The target is a response regulator receiver protein from Roseiflexus.

Target sequence: MTPHILIVEDSRTQALRFQLELQRCGARVDIARDGIQGWECARALRPTAIVLDIDLPGIDGYTLCQRLKQEPATSAVPIIMLTHREDARSAQTGLEAGADDYIPKDEFAEQNLIESLRALGVLTQT

Starting antibody, VH then VL, each chain numbered sequentially: VH: QVQLQQSGAELVRPGTSVKISCKASGYNFKEAFMGWVKQRPGHGLEWIGDIFPGNDETNYNEKFKGKATLTADTSSSTAYMQLSSLTSEDSAVYFCATELDRNTYWGQGTTLTVSS VL: DIQMTQSSSSFSVSLGDRTTITCKASEDISKHLAWFQQKPGNAPRLLISGYNTLVTGVPSRFSGSGSGKDYTLSITSLQTEDVATYYCQQYSSFPFTFGGGTKLEIK

Computed backbone of the complex, before any changes:
């Protein structure tokens, strides 16, 4: 089955970069540009995973993650948080919001995202 | 360091075309949108459009379709904007800009003067 | 097209004072709003994206607020280096559009 990944990211450049890498791995990708759109798309599309930036206009990424995990229709969907920070507090906050993984936006972010999705069973192992 | 270096000022006659360049360094040129903005005194800032050099995806403000053509050369890390059928309304400062890591980086501006 | 209106084109403020600059969109932009600073002879500089997220390196005296159609940039302790023109920009839908700018001067 083709994995369907929803990216929730305000930056068009960052969203497209992740989209292109995930498409190279055989995924179908949709993009939402804010927390409200992310909420609506997650419920409508029922993706196999959600990649969620913490810095979103409107509903922030932590709050959106909590909402999605509490909503029966989306509570089982794996959520990977993207952050601009590498400190342990950011990681702990993401995990307390219910995220399945947390990835800092550094030069390895695309690779780490792919490996996380593989570990979660969303993408096939090579 | 991210830098965008634009080509120099242009003085041109109406009805001609001009091509403004924007050379990028300090980041992966193929992996960020390059946008173009027009600034005229009294008219503020106008977004013209942008291009993603990695796949040549372009987005244009409808107002500038037929006026502006955006291209990118990944081998030289240079974006181009061609303006055609120039009139005095095209006299402005033109900026290239890119968004990277939730910041924007801008070229120094290229002044275009279309003389009568 | 979404029109962005900054009702004040210019005003003067004393050093150390608090000031606000307003921006109104012609339709709901869902907080997809950026604030730019431009000094004479320079390119614009991004201060805030996502209506209230400060860009790294921007002083904490800058802040953004608002929702729907109405947005505000606040500067709480005005410094001499804050003399500039300030533009809002919506990036909710194409074409992205800017406000007309608000020029800030020191008395």
């Amino acid at each position: 089955m083709t994995p369907h990944i929803l990216i929730v990211e305000d930056s068009r450049t960052q969203a497209l970069r992740f989209q292109l890498e995930l498409q190279r791995c055989g995924a179908r990708v949709d993009i939402a540009r804010d927390g409200i759109q992310g909420w609506e798309c997650a419920r409508a599309l029922r993706p196999t995973a959600i990649v969620l930036d913490i810095d979103l206009p409107g509903i922030d990424g932590y709050t959106l993650c909590q909402r999605l995990k509490q909503e029966p229709a989306t509570s089982a969907v794996p959520i990977i948080m993207l952050t601009h920070r590498e400190d342990a507090r950011s990681a702990q906050t993401g995990l307390e919001a219910g995220a399945d993984d947390y990835i800092p936006k550094d030069e390895f972010a695309e690779q780490n995202l792919i490996e996380s999705l593989r570990a979660l069973g969303v993408l096939t192992q090579t | 360091q991210v830098q965008l270096q634009q080509s120099g000022a242009e003085l041109v006659r109406p009805g001609t075309s001009v091509k403004i360049s924007c050379k990028a360094s300090g980041y992966n040129f193929k992996e960020a949108f390059m946008g173009w903005v027009k600034q005229r005194p009294g008219h503020g800032l106008e977004w013209i459009g942008d291009i993603f050099p990695g796949n040549d995806e372009t987005n244009y403000n409808e107002k500038f379709k037929g006026k502006a053509t955006l291209t990118a050369d990944t081998s030289s890390s240079t974006a181009y904007m061609q303006l055609s059928s120039l009139t005095s309304e095209d006299s402005a400062v033109y900026f290239c800009a890119t968004e990277l890591d939730r910041n924007t980086y801008w070229g120094q501006g290229t002044t275009l003067t279309v003389s009568s | 097209d979404i029109q962005m209106t900054q009702s004040s084109s210019s005003f003067s403020v004393s050093l150390g004072d608090r000031t606000t600059i307003t921006c109104k969109a012609s339709e709901d932009i869902s907080k997809h709003l950026a604030w730019f600073q431009q000094k004479p002879g320079n390119a614009p500089r991004l201060l805030i994206s996502g209506y209230n997220t400060l860009v790294t390196g921007v002083p904490s005296r800058f802040s953004g607020s608002g929702s729907g159609k109405d947005y505000t940039l606040s500067i709480t302790s005005l410094q001499t280096e804050d003399v500039a023109t300030y533009y809002c920009q919506q990036y909710s839908s194409f074409p992205f559009t800017f406000g007309g700018g608000t020029k800030l001067e020191i008395k």

No binding was measured for anything described here: the structures and the effects of every mutation alike are computed predictions.

## Mutant 1: VH 99 and VL 50

This mutant carried E to S at position 99 of VH and G to S at position 50 of VL. By the model it was far less likely to bind, and the baseline stayed as it was. In the baseline, VH E99, in CDR-H3, hydrogen-bonded to S11 of the target, while VL G50, in CDR-L2, only grazed target residues D10 and P57. The mutant had no reliably predicted placement, so its new contacts cannot be read. Serine is shorter than glutamate and uncharged, which may have cost the S11 contact, but the two mutations were not separated.

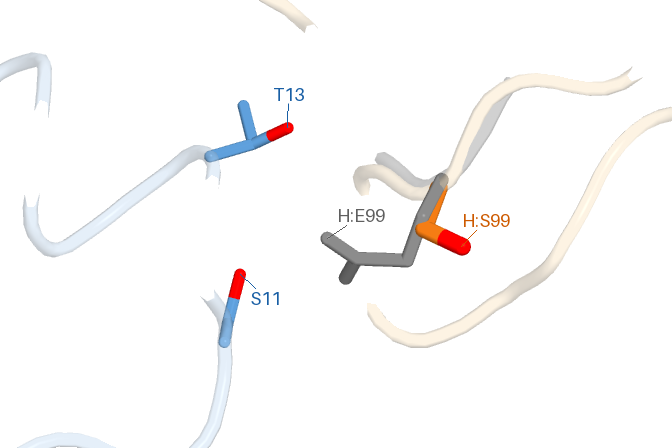
VH E to S at position 99, laid onto the earlier design's pose, with the old side chain in gray, the new one in orange and target residues S11 and T13 in blue. These views use one predicted model apiece and draw its polar contacts as dashes; only those that persist from model to model count as bonds in the text.

## Mutant 2: VH 31 and VL 94

Here the mutations were E to Y at position 31 of VH and F to Y at position 94 of VL. Predicted binding was greatly reduced, and the baseline was kept. VH E31, in CDR-H1, had lain against target R17 and formed a salt bridge with it, though it also sat near the like-charged E110 of the target. VL F94, in CDR-L3, had rested on target R12. Tyrosine at position 31 removed the negative charge facing R17, and tyrosine at 94 added a polar hydroxyl to an aromatic contact. Either could have hurt; without a dependable pose, the contacts do not say which.

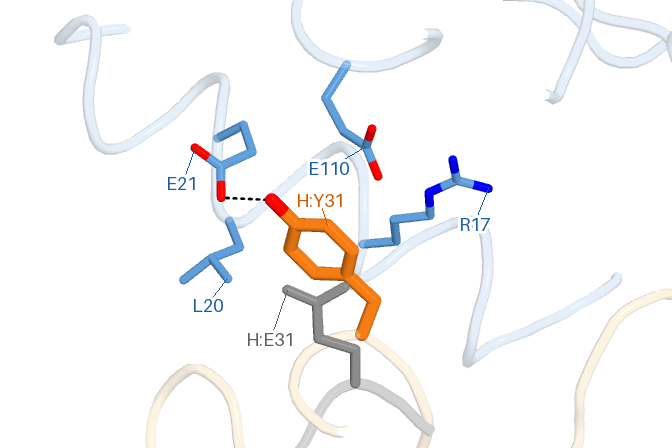
VH E to Y at position 31, with target residues R17, L20, E21 and E110.

## Mutant 3: VH 99

A single mutation was made, E to T at position 99 of VH. The model rated this mutant far less likely to bind, so the baseline did not change. With nothing else altered, the loss belongs to this position. E99 had hydrogen-bonded to S11 of the target, and no trustworthy pose emerged once it was replaced. Threonine can also hydrogen-bond, so that ability alone was evidently not enough; the likely shortfall is glutamate's longer reach, its negative charge, or both.

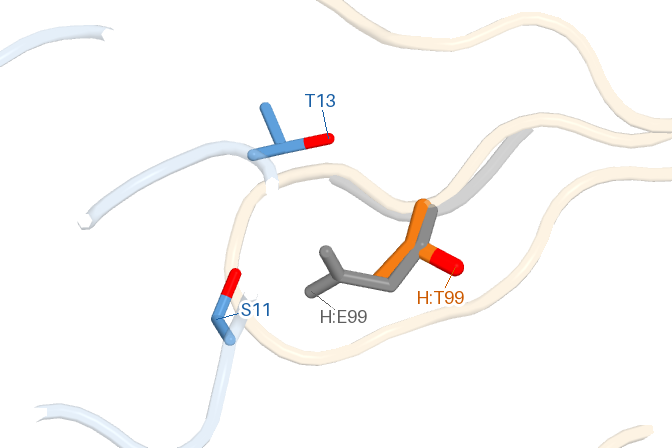
VH E to T at position 99, laid onto the earlier design's pose, with target residues S11 and T13.

## Mutant 4: VH 57 and VL 96

E to D at position 57 of VH was combined with F to I at position 96 of VL. Predicted binding was much reduced, and the baseline carried on unchanged. VH E57, in CDR-H2, had made only marginal contact with target L16, and aspartate keeps its charge. VL F96, in CDR-L3, had lain against target R12. Isoleucine is greasy but not aromatic, so the loss of a flat ring beside the arginine is a plausible cause. The mutations came together, however, and the complex was not confidently placed.

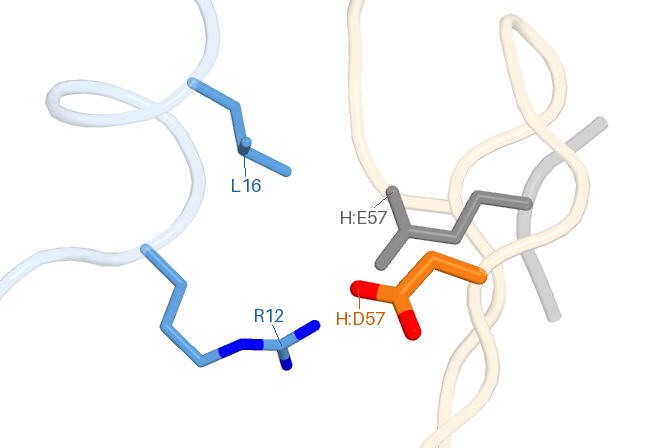
VH E to D at position 57, with target residues R12 and L16.

## Mutant 5: VH 33 and VH 99

Both mutations were in VH: F to Y at position 33 and E to K at position 99. This mutant was far less likely to bind, by the model, and was not carried forward. F33, in CDR-H1, had touched R12, T13 and L16 of the target, and its backbone had hydrogen-bonded to T13. E99 had held S11. Lysine reversed the charge at position 99, where losing the charge had already coincided with a large drop, so it is the likelier culprit. The effect of tyrosine at 33 remains unknown, as no reliable pose was predicted.

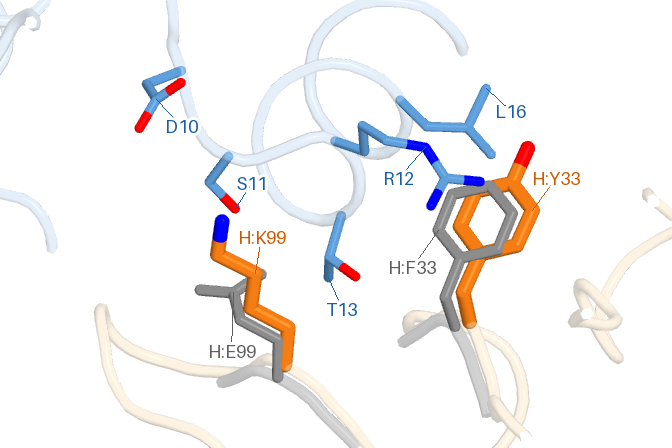
VH F to Y at position 33 and E to K at position 99, laid onto the earlier design's pose, with target residues D10, S11, R12, T13 and L16.

## Mutant 6: VH 102

The one mutation was R to K at position 102 of VH. Predicted binding was greatly improved, and K102 entered the baseline. R102, in CDR-H3, had formed salt bridges with E9, D10 and D53 of the target and hydrogen-bonded to the backbone of D55. Lysine kept the positive charge, the bridges to E9 and D53 and the D55 bond, but gave up the bridge to D10. Nearby, the backbone of VH E99 gained a hydrogen bond to target T13, and VH D101 gained a salt bridge with target K105; the backbone bond from VL Y91 to target R33 was lost. Lysine may simply suit this acidic pocket better, though the contacts do not fully account for so large a gain.

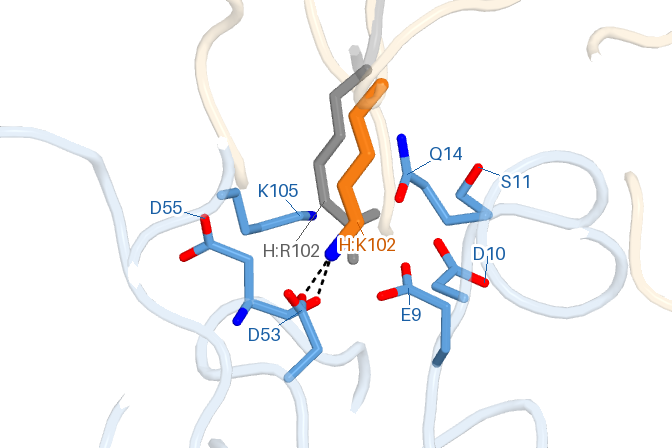
VH R to K at position 102, with target residues E9, D10, S11, Q14, D53, D55 and K105.

## Mutant 7: VH 31

E to L at position 31 of VH was tested alone. Predicted binding was essentially unchanged, and the baseline kept E31. Leucine could not form the salt bridge with target R17, yet it still lay against that residue. The backbone hydrogen bond from VH E99 to target T13 also disappeared. A plausible reading is that contact with the carbon-rich part of R17's side chain made up for the lost charge pairing.

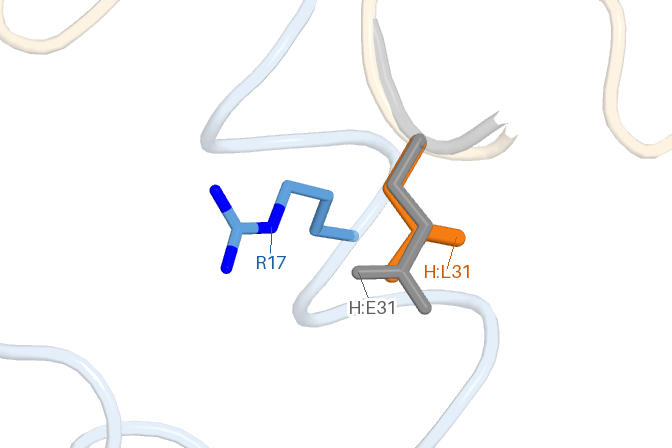
VH E to L at position 31, with target residue R17.

## Mutant 8: VH 59

This mutant had N to I at position 59 of VH. It was less likely to bind, by the model, and the baseline stood. N59, in CDR-H2, had only brushed R12 of the target. Isoleucine instead settled against L16 and L20, an apparently favorable greasy match, but the antibody as a whole sat differently on the target. The shift may have cost more than the new contact earned; the listed contacts do not show where.

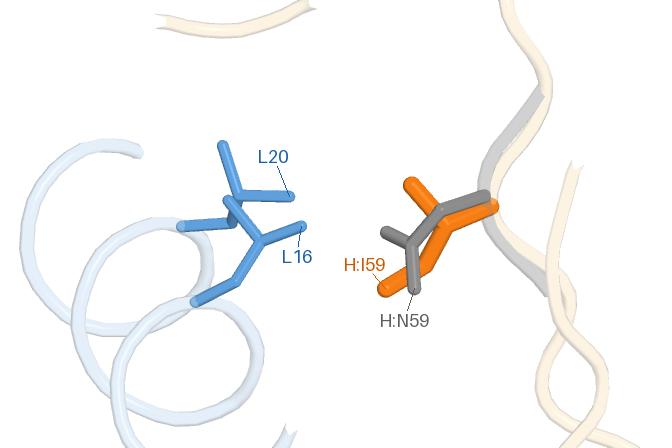
VH N to I at position 59, with the old binder laid onto the new pose and target residues L16 and L20.

## Mutant 9: VH 32 and VH 102

Two VH mutations were paired, A to Q at position 32 and K to N at position 102. Predicted binding fell sharply, and neither was kept. Q32, in CDR-H1, gained a hydrogen bond to target Q14, where A32 had only skimmed T13. At position 102, asparagine lost the salt bridges to E9 and D53 along with the contacts to D55, and reached the backbone of target R33 instead as the antibody shifted. Asparagine has no charge to offer the target's acids, which probably mattered, although the pair was not separated.

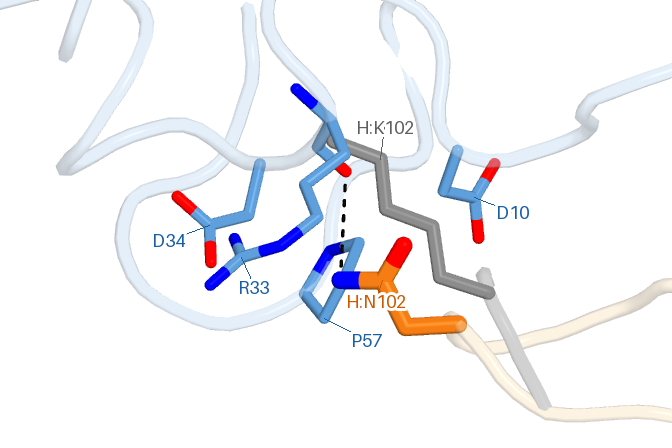
VH K to N at position 102, with the old binder laid onto the new pose and target residues D10, R33, D34 and P57.

## Mutant 10: VH 101

The mutation was D to R at position 101 of VH, and predicted binding was reduced. The baseline therefore retained D101. This CDR-H3 aspartate had formed a salt bridge with K105 of the target. Arginine only skirted K105 and Q14, and the backbone hydrogen bond from VH E99 to T13 was lost too. Placing a positive side chain near a target lysine swaps attraction for repulsion, the likely reason for the drop.

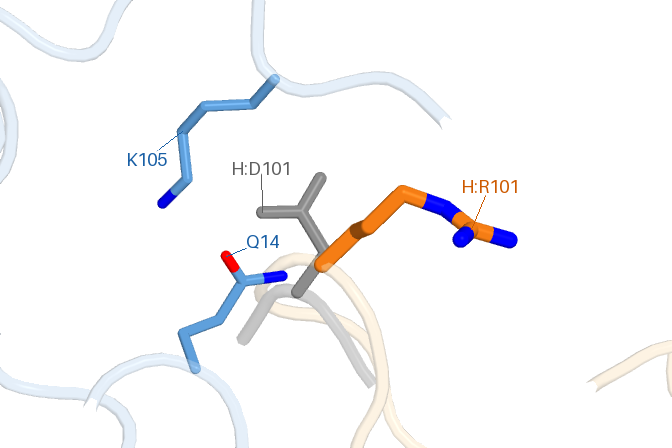
VH D to R at position 101, with target residues Q14 and K105.

## Mutant 11: VH 31 and VL 92

E to L at position 31 of VH appeared again, now with S to D at position 92 of VL. Predicted binding was improved, and both mutations joined the baseline. L31 again gave up the salt bridge to target R17 while staying in contact with it. In CDR-L3, neither S92 nor D92 made a lasting contact with the target. Since leucine alone had been neutral, the gain points to D92 or to the combination, but the contacts offer no explanation.

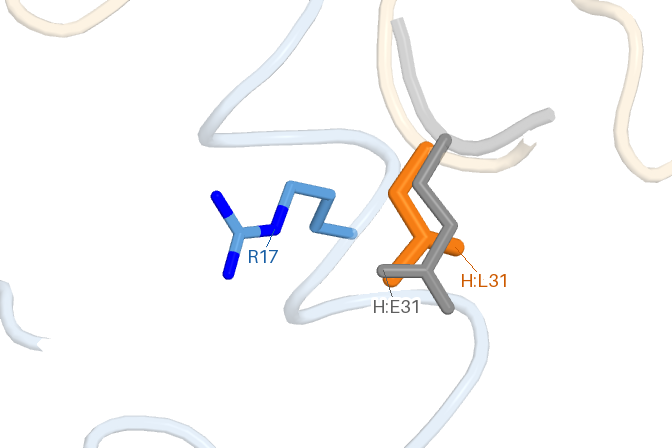
VH E to L at position 31, with target residue R17.

## Mutant 12: VH 55 and VL 30

N to I at position 55 of VH came with S to R at position 30 of VL. This mutant was more likely to bind, by the model, and both mutations were carried forward. N55, in CDR-H2, had just touched L20 of the target; I55 lay firmly against it. R30, in CDR-L1, made light contact with D34, Q37 and P57, where S30 had met only D34. VH E99 also gained contacts with target residues S11 and T13. Matching a greasy side chain to L20 is a sensible explanation, though this mutant alone cannot exclude a contribution from R30.

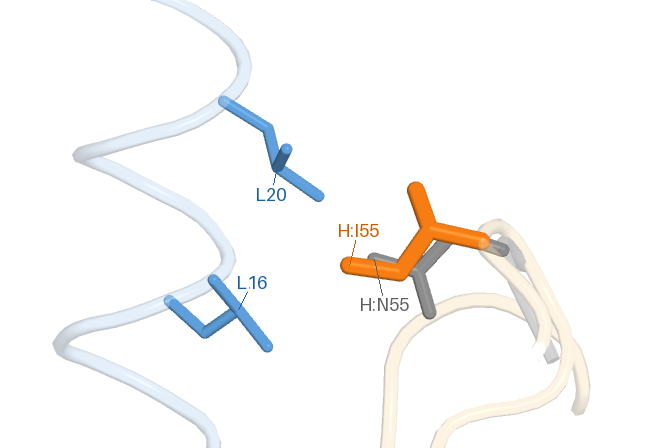
VH N to I at position 55, with target residues L16 and L20.

## Mutant 13: VH 52 and VL 92

The mutations were F to Y at position 52 of VH and D to E at position 92 of VL. Predicted binding dropped heavily, leaving the baseline in place. F52, in CDR-H2, had covered both L16 and L20 of the target; Y52 kept only L16. The backbone of E92 gained a hydrogen bond to target R33, but VL H32 lost its own bond to the backbone of that residue, and VH D101 lost contact with K105. The added hydroxyl probably fits poorly against leucines, with the share due to E92 unresolved.

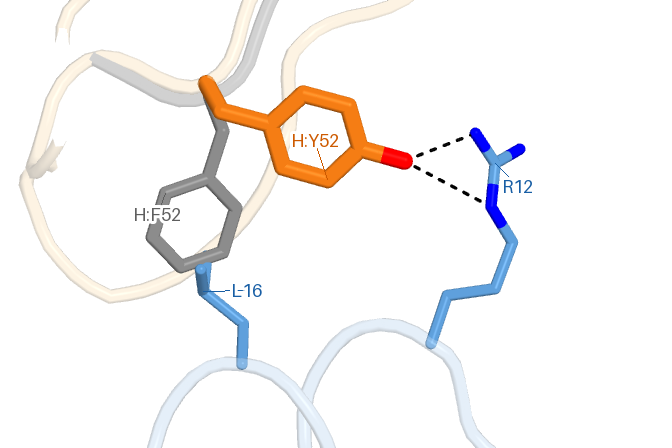
VH F to Y at position 52, with the old binder laid onto the new pose and target residues R12 and L16.

## Mutant 14: VH 28 and VL 30

N to S at position 28 of VH was joined by R to S at position 30 of VL, undoing the earlier arginine. Predicted binding was about the same, and the baseline kept N28 and R30. S28, in CDR-H1, made a faint contact with target R17 where N28 had none. S30 kept its light touch on D34 but lost those on Q37 and P57. Such marginal contacts probably contributed little, which makes I55 the likelier source of the previous gain, unless S28 masked a small loss.

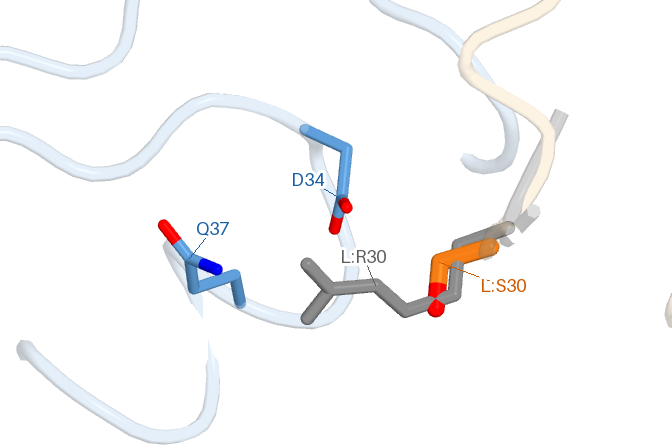
VL R to S at position 30, with target residues D34 and Q37.

## Mutant 15: VH 52 and VL 92

This mutant combined F to S at position 52 of VH with D to P at position 92 of VL. It was far less likely to bind, by the model, and the baseline was unchanged. S52 still met target L16 but lost L20, and VH F33 lost both its contact with L16 and its backbone bond to T13. P92 gained contact with target R33, and VH L100 with T13. Serine is too small and polar to replace phenylalanine's greasy surface, a likely cause, though P92 may have added to the loss.

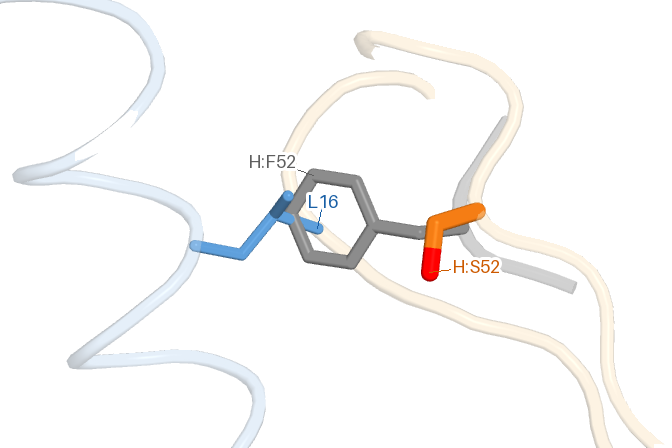
VH F to S at position 52, with the old binder laid onto the new pose and target residue L16.

## Mutant 16: VL 32 and VL 96

Both mutations were in VL: H to Q at position 32 and F to G at position 96. Predicted binding was strongly reduced, and neither was adopted. H32, in CDR-L1, had hydrogen-bonded to D34 and to the backbone of R33 while touching P57; Q32 kept only the P57 contact. G96 has no side chain to lay against target R12, and that contact vanished. VH E99 also lost several contacts with S11 and T13, while VH K102 gained a salt bridge with D10. Both mutations removed contacts, so the blame cannot be divided.

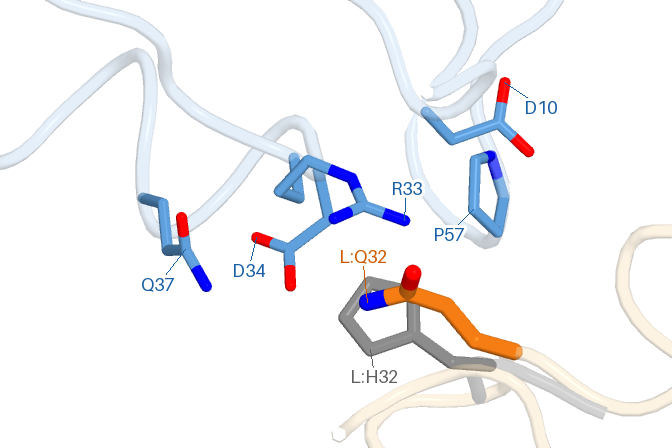
VL H to Q at position 32, with target residues D10, R33, D34, Q37 and P57.

## The best design and what this target wants

The overall best was the baseline set by mutant 12, with L31, I55 and K102 in VH and R30 and D92 in VL. It was predicted far more likely to bind than the starting antibody.

Final design: VH: QVQLQQSGAELVRPGTSVKISCKASGYNFKLAFMGWVKQRPGHGLEWIGDIFPGIDETNYNEKFKGKATLTADTSSSTAYMQLSSLTSEDSAVYFCATELDKNTYWGQGTTLTVSS VL: DIQMTQSSSSFSVSLGDRTTITCKASEDIRKHLAWFQQKPGNAPRLLISGYNTLVTGVPSRFSGSGSGKDYTLSITSLQTEDVATYYCQQYDSFPFTFGGGTKLEIK

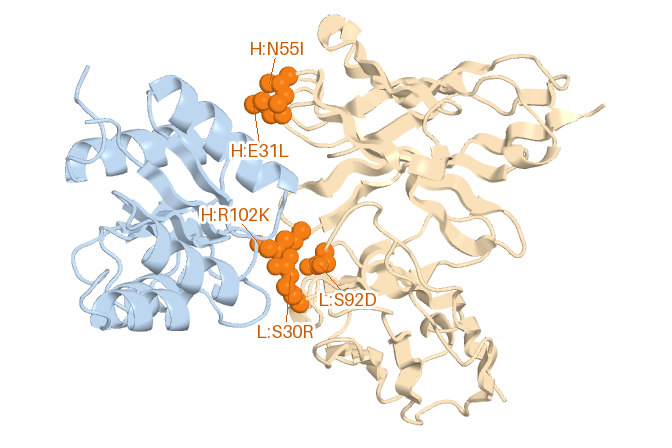
The whole final complex, with the target in pale blue, the binder in pale orange and the side chains that differ from the start as orange spheres.

The predictions favor a positive side chain at VH 102, facing target acids E9 and D53. Lysine was clearly preferred to arginine there, and uncharged asparagine coincided with a steep loss. They also favor glutamate at VH 99, beside S11 and T13: threonine failed alone, and serine and lysine failed in company. At VH 101, a negative side chain suits K105, and a positive one should be avoided.

Against target leucines L16 and L20, the predictions favor greasy side chains: phenylalanine at VH 52 and, probably, isoleucine at VH 55. Tyrosine and serine at 52 both accompanied large losses, though VL 92 changed each time. More grease was not always better, since isoleucine at VH 59 shifted the pose and reduced predicted binding. At VH 31, leucine against R17 was tolerated as well as glutamate.

In VL, keeping H32 near R33 and D34, and phenylalanine at 94 and 96 against R12, looks prudent, but every test there was paired with another mutation. D92 accompanied a gain that its contacts do not explain, and R30 appears dispensable. VH D50, which pairs with R12, and VL Y91, which bonds to D10, belong to the predicted interface but were never varied, so their importance remains an expectation.